The binder in this run covered a patch of RelE, an addiction module toxin from the Patescibacteria group. At the centre of the patch lay a short helix with exposed leucine and tyrosine side chains. A loop bearing serines and an arginine bordered it on one side, and a lysine-rich strand and loop on the other.

Target sequence: MKLKIHYHRSNSGRNVISDYINLLDKKIQYEIYSFLKRFENDFHFRQYPHCKKITKDVFEIRIKIKDSYRILYGFIYNGAVVFLHIFKKKTNKIPKKDLKLAINRLKSYEQ

Starting binder, a 66-residue minibinder: SDEEFEALRARALRIGAEYIAKGDEEGFRELIEVRRAEEDSPLAKRLKSKEELDAFIDSVIAEARQ

Modelled complex:
């Protein structure tokens, strides 16, 4: 079952997720986009251990490559998902500033 | 390697051109700064100082405007 996915856009209209991914090495880009396609099309890739609930409203996608990438996402109207923020994980804990950014971005969809 | 860095610069130029077209130089600068801060990136390995990073960003912006 295919999930409806939105990408957060900056005030200037830039897709903040793809701009980050597209700056990475080409092999890493391919691996990340392949994970995202599975997330979109396969319910099993929307559950633990591939995804984890971080707060009441914010979830993470765990992209296991040599480097560990995380995409923070939330649910918005009509059951759609919005990708809020992507970062490279350096520690076992999501940095507070990355989480705060995702929470603040998600608030822009509340009405 | 030099090839990795040049490939990154080419990607930065393509993305930077889109930011310049939207009038968002500051957004592009922030994107590159975040990537440089990731210590194992080609940017971090090649650009050791704020001055070098700024010169890199400025050079990409200048080329994107052409």
């Amino acid at each position: 079952m295919k999930l409806k996915i939105h990408y957060h856009r900056s005030n200037s209209g830039r897709n903040v997720i793809s701009d980050y991914i597209n700056l990475l090495d080409k092999k890493i880009q391919y691996e990340i986009y392949s994970f995202l396609k599975r997330f979109e099309n396969d319910f099993h890739f929307r559950q633990y251990p591939h995804c984890k609930k971080i707060t009441k409203d914010v979830f993470e996608i765990r992209i296991k490559i040599k480097d560990s990438y995380r995409i923070l996402y939330g649910f918005i109207y009509n059951g759609a998902v919005v990708f809020l923020h992507i970062f490279k994980k350096k520690t076992n804990k999501i940095p507070k500033k990355d989480l705060k950014l995702a929470i603040n971005r998600l608030k822009s969809y509340e009405q | 390697s030099d090839e990795e860095f040049e490939a990154l610069r080419a990607r930065a130029l393509r993305i930077g051109a889109e930011y310049i077209a939207k009038g968002d130089e500051e957004g592009f600068r922030e994107l590159i700064e975040v990537r440089r801060a990731e210590e194992d990136s080609p940017l971090a390995k090649r650009l050791k100082s704020k001055e070098e990073l700024d010169a890199f960003i400025d050079s990409v912006i200048a080329e994107a405007r052409q």

The binder laid its first two helices against this surface, with neighbouring loops reaching the edges. Each variant was made from the parent, meaning the best design up to that point, and was compared with it. All structures and effects on binding were computed, not measured.

## Variant 1: E18T

In the binder's first helix, E18 lay against the target's R14 and formed a salt bridge with it, while also sitting near the like charge of target D19. With threonine in its place, predicted binding was weaker. T18 hydrogen bonded to R14, and binder R35 gained contact with target Y20. A short, neutral side chain probably could not make up for the lost charge pair, even though it removed the nearby repulsion.

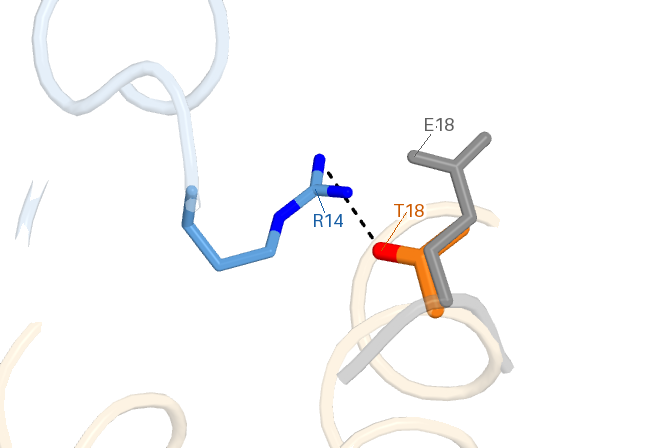
E18T beside target R14, with the old side chain in gray, the new one in orange and target residues in blue. Here and below, any dashes link polar atoms that lie close in one sampled model; the text follows the consensus of the predictions, so the two can differ.

## Variant 2: L31Q

L31, in the binder's second helix, rested on D19, Y20 and L23 of the target helix. Changing it to glutamine weakened predicted binding. The variant could not be placed on the target with confidence, so its contacts were unknown. A polar amide would plausibly be costly to bury against a tyrosine ring and a leucine.

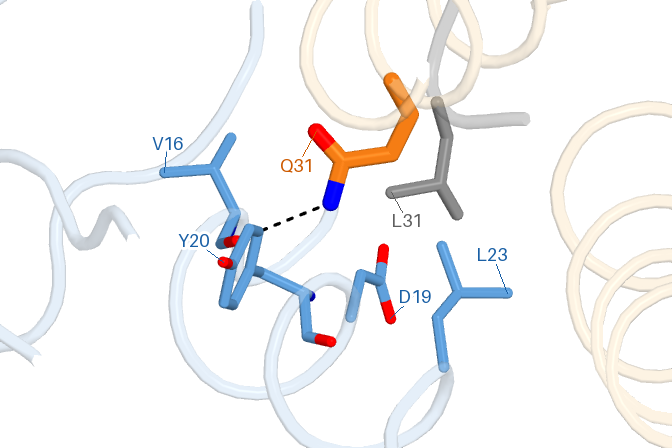
L31Q with target V16, D19, Y20 and L23.

## Variant 3: I15A

I15 reached from the binder's first helix to the target's N22 and L23. Predicted binding was much weaker with alanine there, and no reliable model of the complex emerged. A lone methyl group probably left bare the surface that the branched isoleucine had covered.

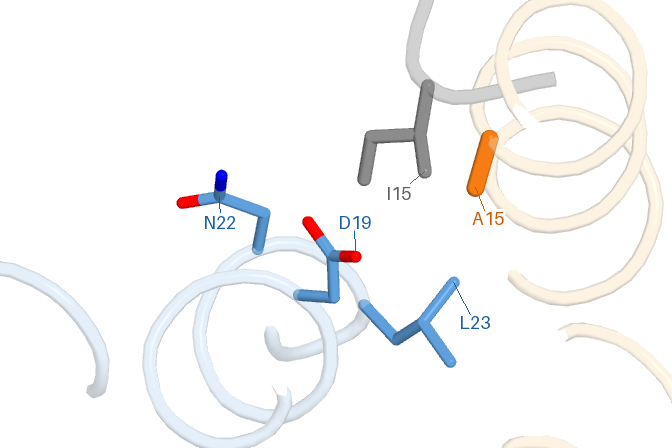
I15A with target D19, N22 and L23.

## Variant 4: D24T

In the loop between the binder's first two helices, D24 touched the target's S12 and hydrogen bonded to it. The threonine variant showed far weaker predicted binding, and its position on the target was uncertain. Threonine can form hydrogen bonds too, but it lacks the negative charge and branches close to the backbone. Either difference may have mattered in this loop.

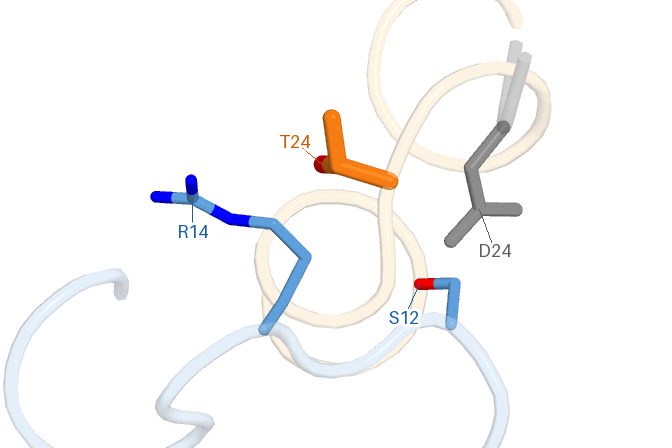
D24T laid onto the parent's pose, near target S12 and R14.

## Variant 5: E39G

E39, in the loop just after the binder's second helix, only grazed the target's K90. Predicted binding became stronger when it was changed to glycine. G39 made only faint contact with target K88 and K90, but its neighbour E38 gained a hydrogen bond to the backbone of K88. Glycine allows backbone angles that other residues disfavor, and this freedom may have let the end of the helix settle against the target strand. E39G was carried forward in the new parent.

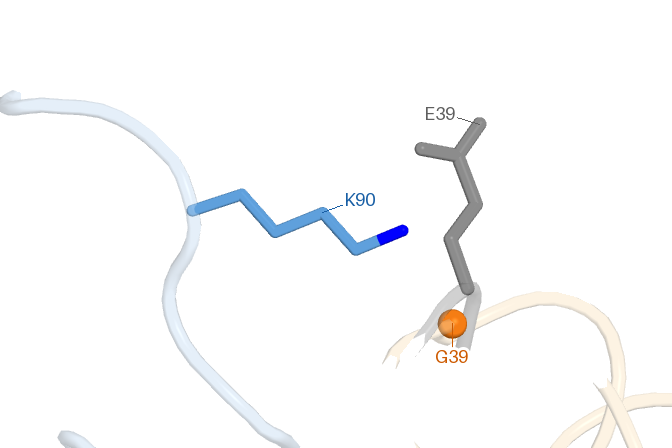
E39G beside target K90.

## Variant 6: E38M

At the end of the binder's second helix, E38 nestled against the target's Y20 and K88, hydrogen bonding to the tyrosine and to the lysine's backbone. Methionine made predicted binding much weaker and left no trustworthy binding geometry. It has a similar reach but is a poor hydrogen-bond partner, which suggested that filling this space was not enough.

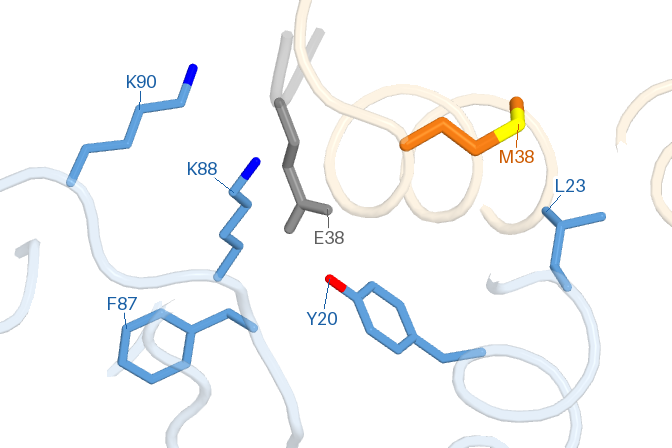
E38M laid onto the parent's pose, among target Y20, L23, F87, K88 and K90.

## Variant 7: D24H

This change put histidine in place of binder D24, the hydrogen-bond partner of target S12. The result was far weaker predicted binding, without a dependable placement on the target. The imidazole ring is larger than a carboxylate and carries no negative charge, so it may have suited neither the space nor the chemistry beside the target loop.

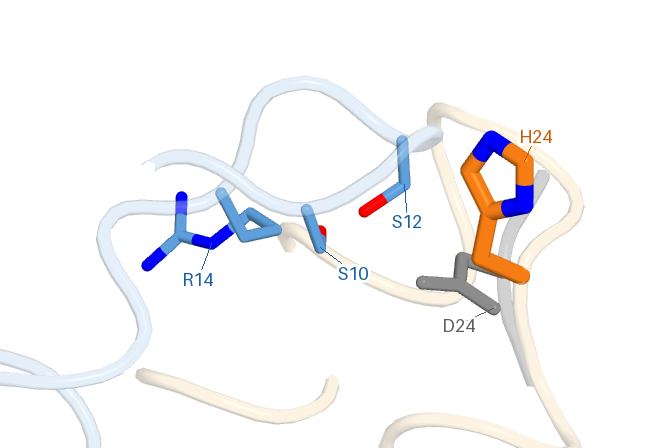
D24H with target S10, S12 and R14.

## Variant 8: D24N

Asparagine offered a close match in size and shape to binder D24, which lay against target S12. Predicted binding was much weaker, and the arrangement of the complex was uncertain. Since the change only exchanged a carboxylate for an amide, bulk was an unlikely cause. The site probably needed the charge, perhaps because target R14 was nearby, or the strong hydrogen-bond acceptance that comes with it.

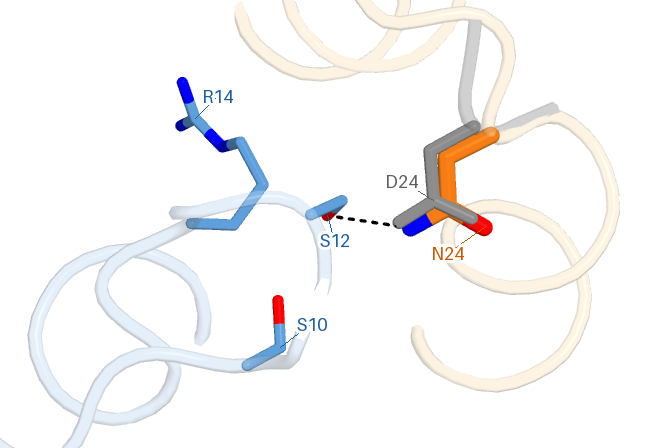
D24N with target S10, S12 and R14.

## Variant 9: Y19E

The binder's Y19, in the first helix, lay across the target's R14 and D19 and hydrogen bonded to that aspartate. Glutamate gave weaker predicted binding than the parent.

E19 touched R14 and formed a salt bridge with it, but brought a negative charge close to target D19. Binder E18 lost its hold on R14, while binder D24 gained a salt bridge to that arginine. Binder I15 now touched target D19, and binder K22 came near the like charge of target R9. The new charge pairs apparently did not repay the loss of the tyrosine's ring and hydrogen bond, together with the displaced E18 pairing and added repulsion.

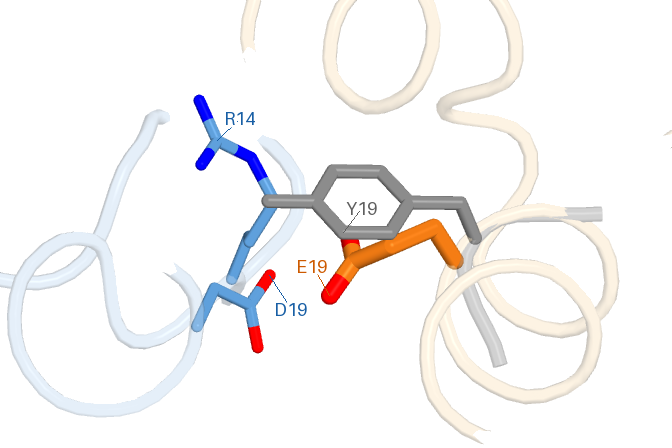
Y19E with target R14 and D19.

## Variant 10: E18F

Phenylalanine replaced binder E18, which had been paired with target R14. Predicted binding turned out far weaker, and the variant found no convincing position on the target. Aromatic rings can stack on arginine, but nothing indicated that here. As with threonine, the missing charge was a likely cause, and the ring's bulk may have added to the cost.

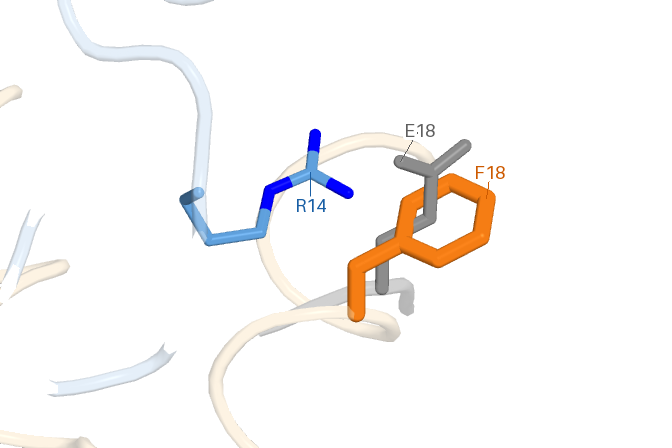
E18F beside target R14.

## Variant 11: E38D

This change kept the charge of binder E38 but shortened by one carbon the side chain that met target Y20 and K88. Predicted binding was weaker. D38 still touched both residues and kept the hydrogen bonds to Y20 and the K88 backbone. Elsewhere, binder I15, K22 and V34 gained contact with target D19, R14 and Y20 respectively, and binder E18 was no longer close to target D19. These contacts did not explain the outcome, although the shorter reach may have strained the same bonds.

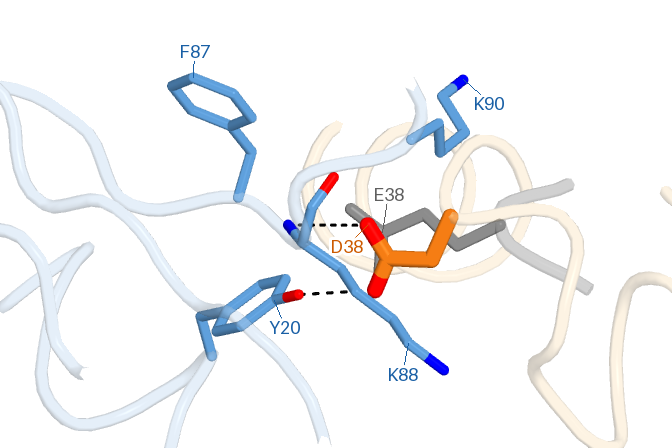
E38D with target Y20, F87, K88 and K90.

## Variant 12: K22A

In the current parent, K22 near the end of the binder's first helix merely brushed the target's S12 and R14. Trimming it to alanine strengthened predicted binding. A22 was just as loosely in touch with those residues, so no new contact accounted for the gain. Removing a positive charge near R14 may have helped, as may alanine's preference for helices. The parent from here on carried E39G/K22A.

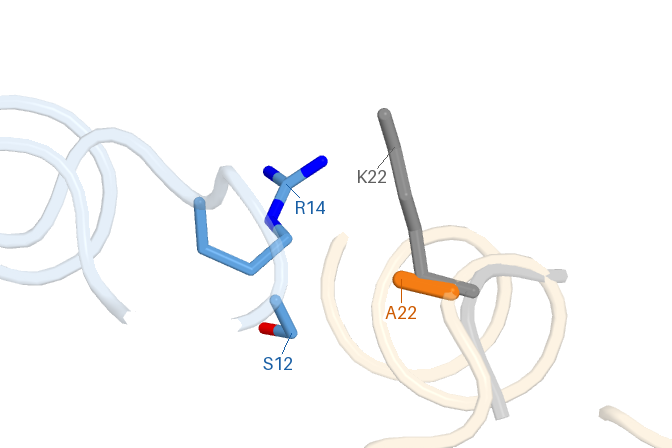
K22A with target S12 and R14.

## Variant 13: E38D

Aspartate was tried again in the new parent, where binder E38 still touched and hydrogen bonded to both target Y20 and K88. This time predicted binding was much weaker. D38 kept the hydrogen bond to Y20 and the contact with K88, but no longer lay against the tyrosine or bonded to the lysine's backbone. Binder V34 gained contact with Y20. Both aspartate variants were consistent with glutamate's extra length making it easier to engage the target's helix and strand together.

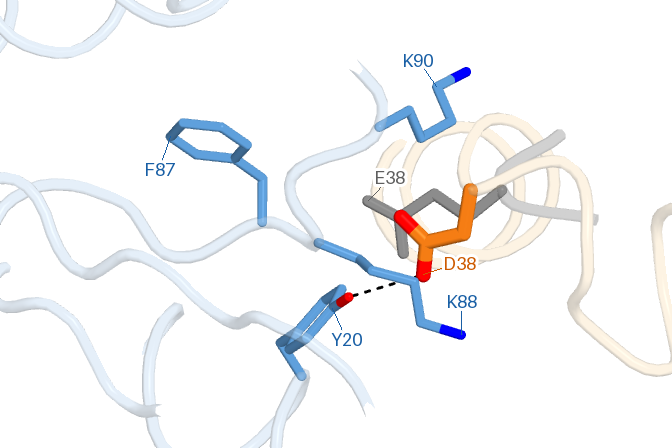
E38D in the E39G/K22A parent, with target Y20, F87, K88 and K90.

## Variant 14: I15A

Binder I15 now covered target D19 as well as N22 and L23. Alanine led to far weaker predicted binding, as it had earlier. A15 scarcely reached L23, and binder I32 also lost contact with that leucine. The isoleucine therefore seemed both to cover the target helix and to help keep the second binder helix seated on it.

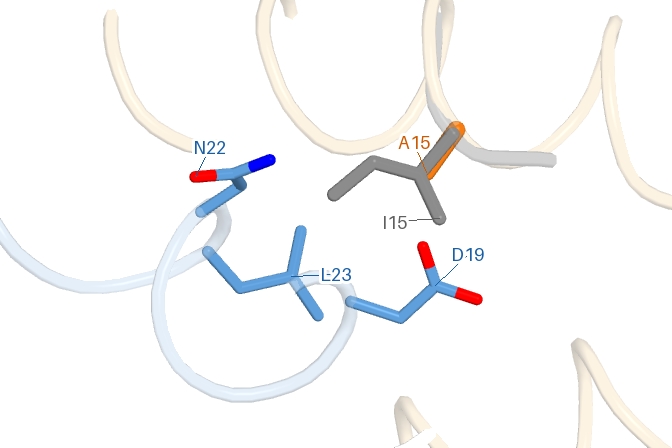
I15A in the E39G/K22A parent, with target D19, N22 and L23.

## Variant 15: D24M

Here the long, nonpolar methionine replaced binder D24 and its hydrogen-bonding contact with target S12. Predicted binding was far weaker, and the modelled position of the binder was unreliable. Threonine, histidine, asparagine and methionine differ widely in shape, so their shared lack of a carboxylate was the simplest explanation for all of them.

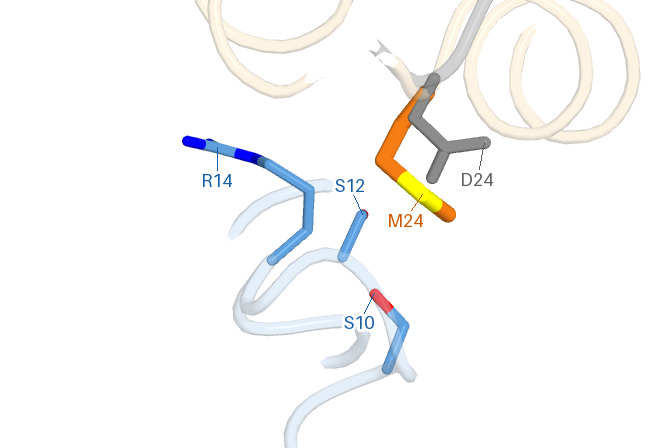
D24M laid onto the parent's pose, near target S10, S12 and R14.

## Variant 16: Y19L

Leucine took the place of binder Y19, which had spanned target R14 and D19 and hydrogen bonded to the latter. Much weaker predicted binding followed. L19 touched only R14, and binder E18 again lost its contact and salt bridge with that arginine. Binder L8 gained contact with target L23, while binder R35 left target Y20 and came near the like charge of target K88. Besides bonding to D19, the tyrosine may have held R14 where E18 could pair with it.

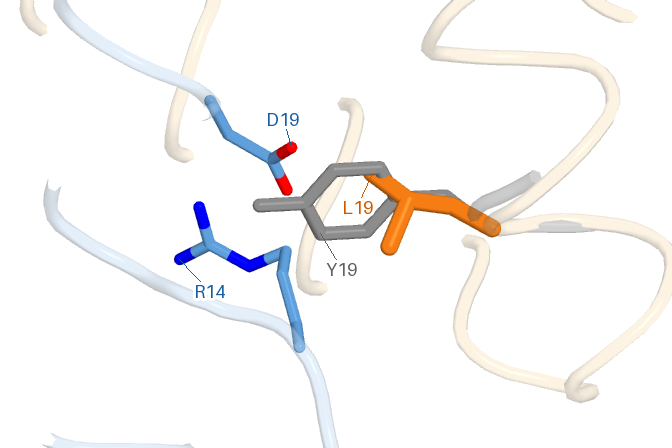
Y19L with target R14 and D19.

## Variant 17: Y19E

Glutamate was retested at binder Y19, which still contacted target R14 and D19, now with alanine at binder position 22. Predicted binding was much weaker than the parent's, and no credible complex was obtained. Losing the ring and hydroxyl probably mattered again. The absence of binder K22 may also have left the added acid less well balanced, though no contacts were available to check this.

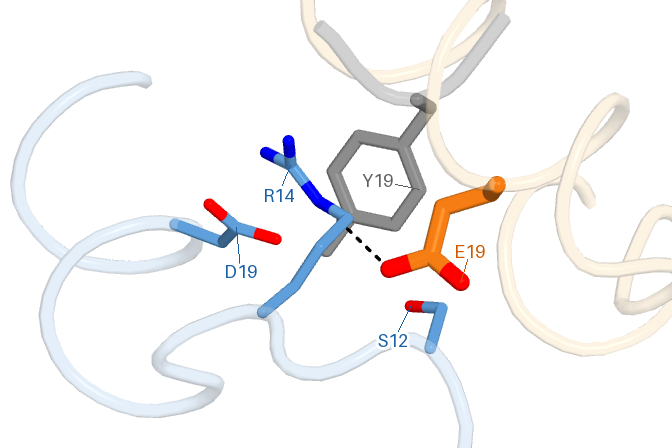
Y19E in the E39G/K22A parent, with target S12, R14 and D19.

## What the predictions favored

The best design was variant 12, carrying K22A/E39G. Its predicted binding was much stronger than that of the starting binder, and its interface was modelled with confidence.

Final sequence: SDEEFEALRARALRIGAEYIAAGDEEGFRELIEVRRAEGDSPLAKRLKSKEELDAFIDSVIAEARQ

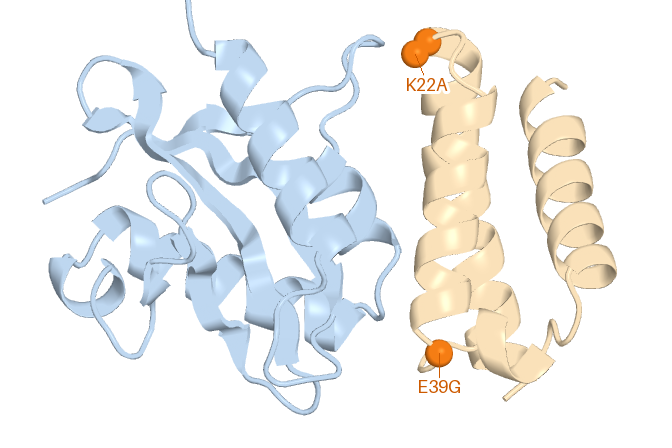
The final complex, with the target in pale blue, the binder in pale orange and the changed positions, K22A and E39G, as orange spheres.

Over the target helix, the predictions favored sizeable nonpolar side chains: binder I15 on target D19, N22 and L23, and binder L31 on target D19, Y20 and L23. Binder R11, I32 and R35 also gathered around L23, with R11 hydrogen bonding to the backbone of target L23 and L24. Those residues were never varied, nor were binder A37 and D40, which met target K90 and K88.

On either side, the predictions favored particular polar groups. The target loop was best served by binder E18 paired with R14, binder Y19 spanning R14 and target D19, and binder D24 bonded to S12. Across the patch, a full-length glutamate at binder position 38 linked target Y20 to the backbone of K88. Small residues were preferred at binder positions 22 and 39, where long charged side chains had made little contact.

The changes to avoid, by these predictions, were shrinking binder I15, making L31 polar, trading Y19 for leucine or an acid, shortening E38, and removing the carboxylate at binder position 18, 24 or 38.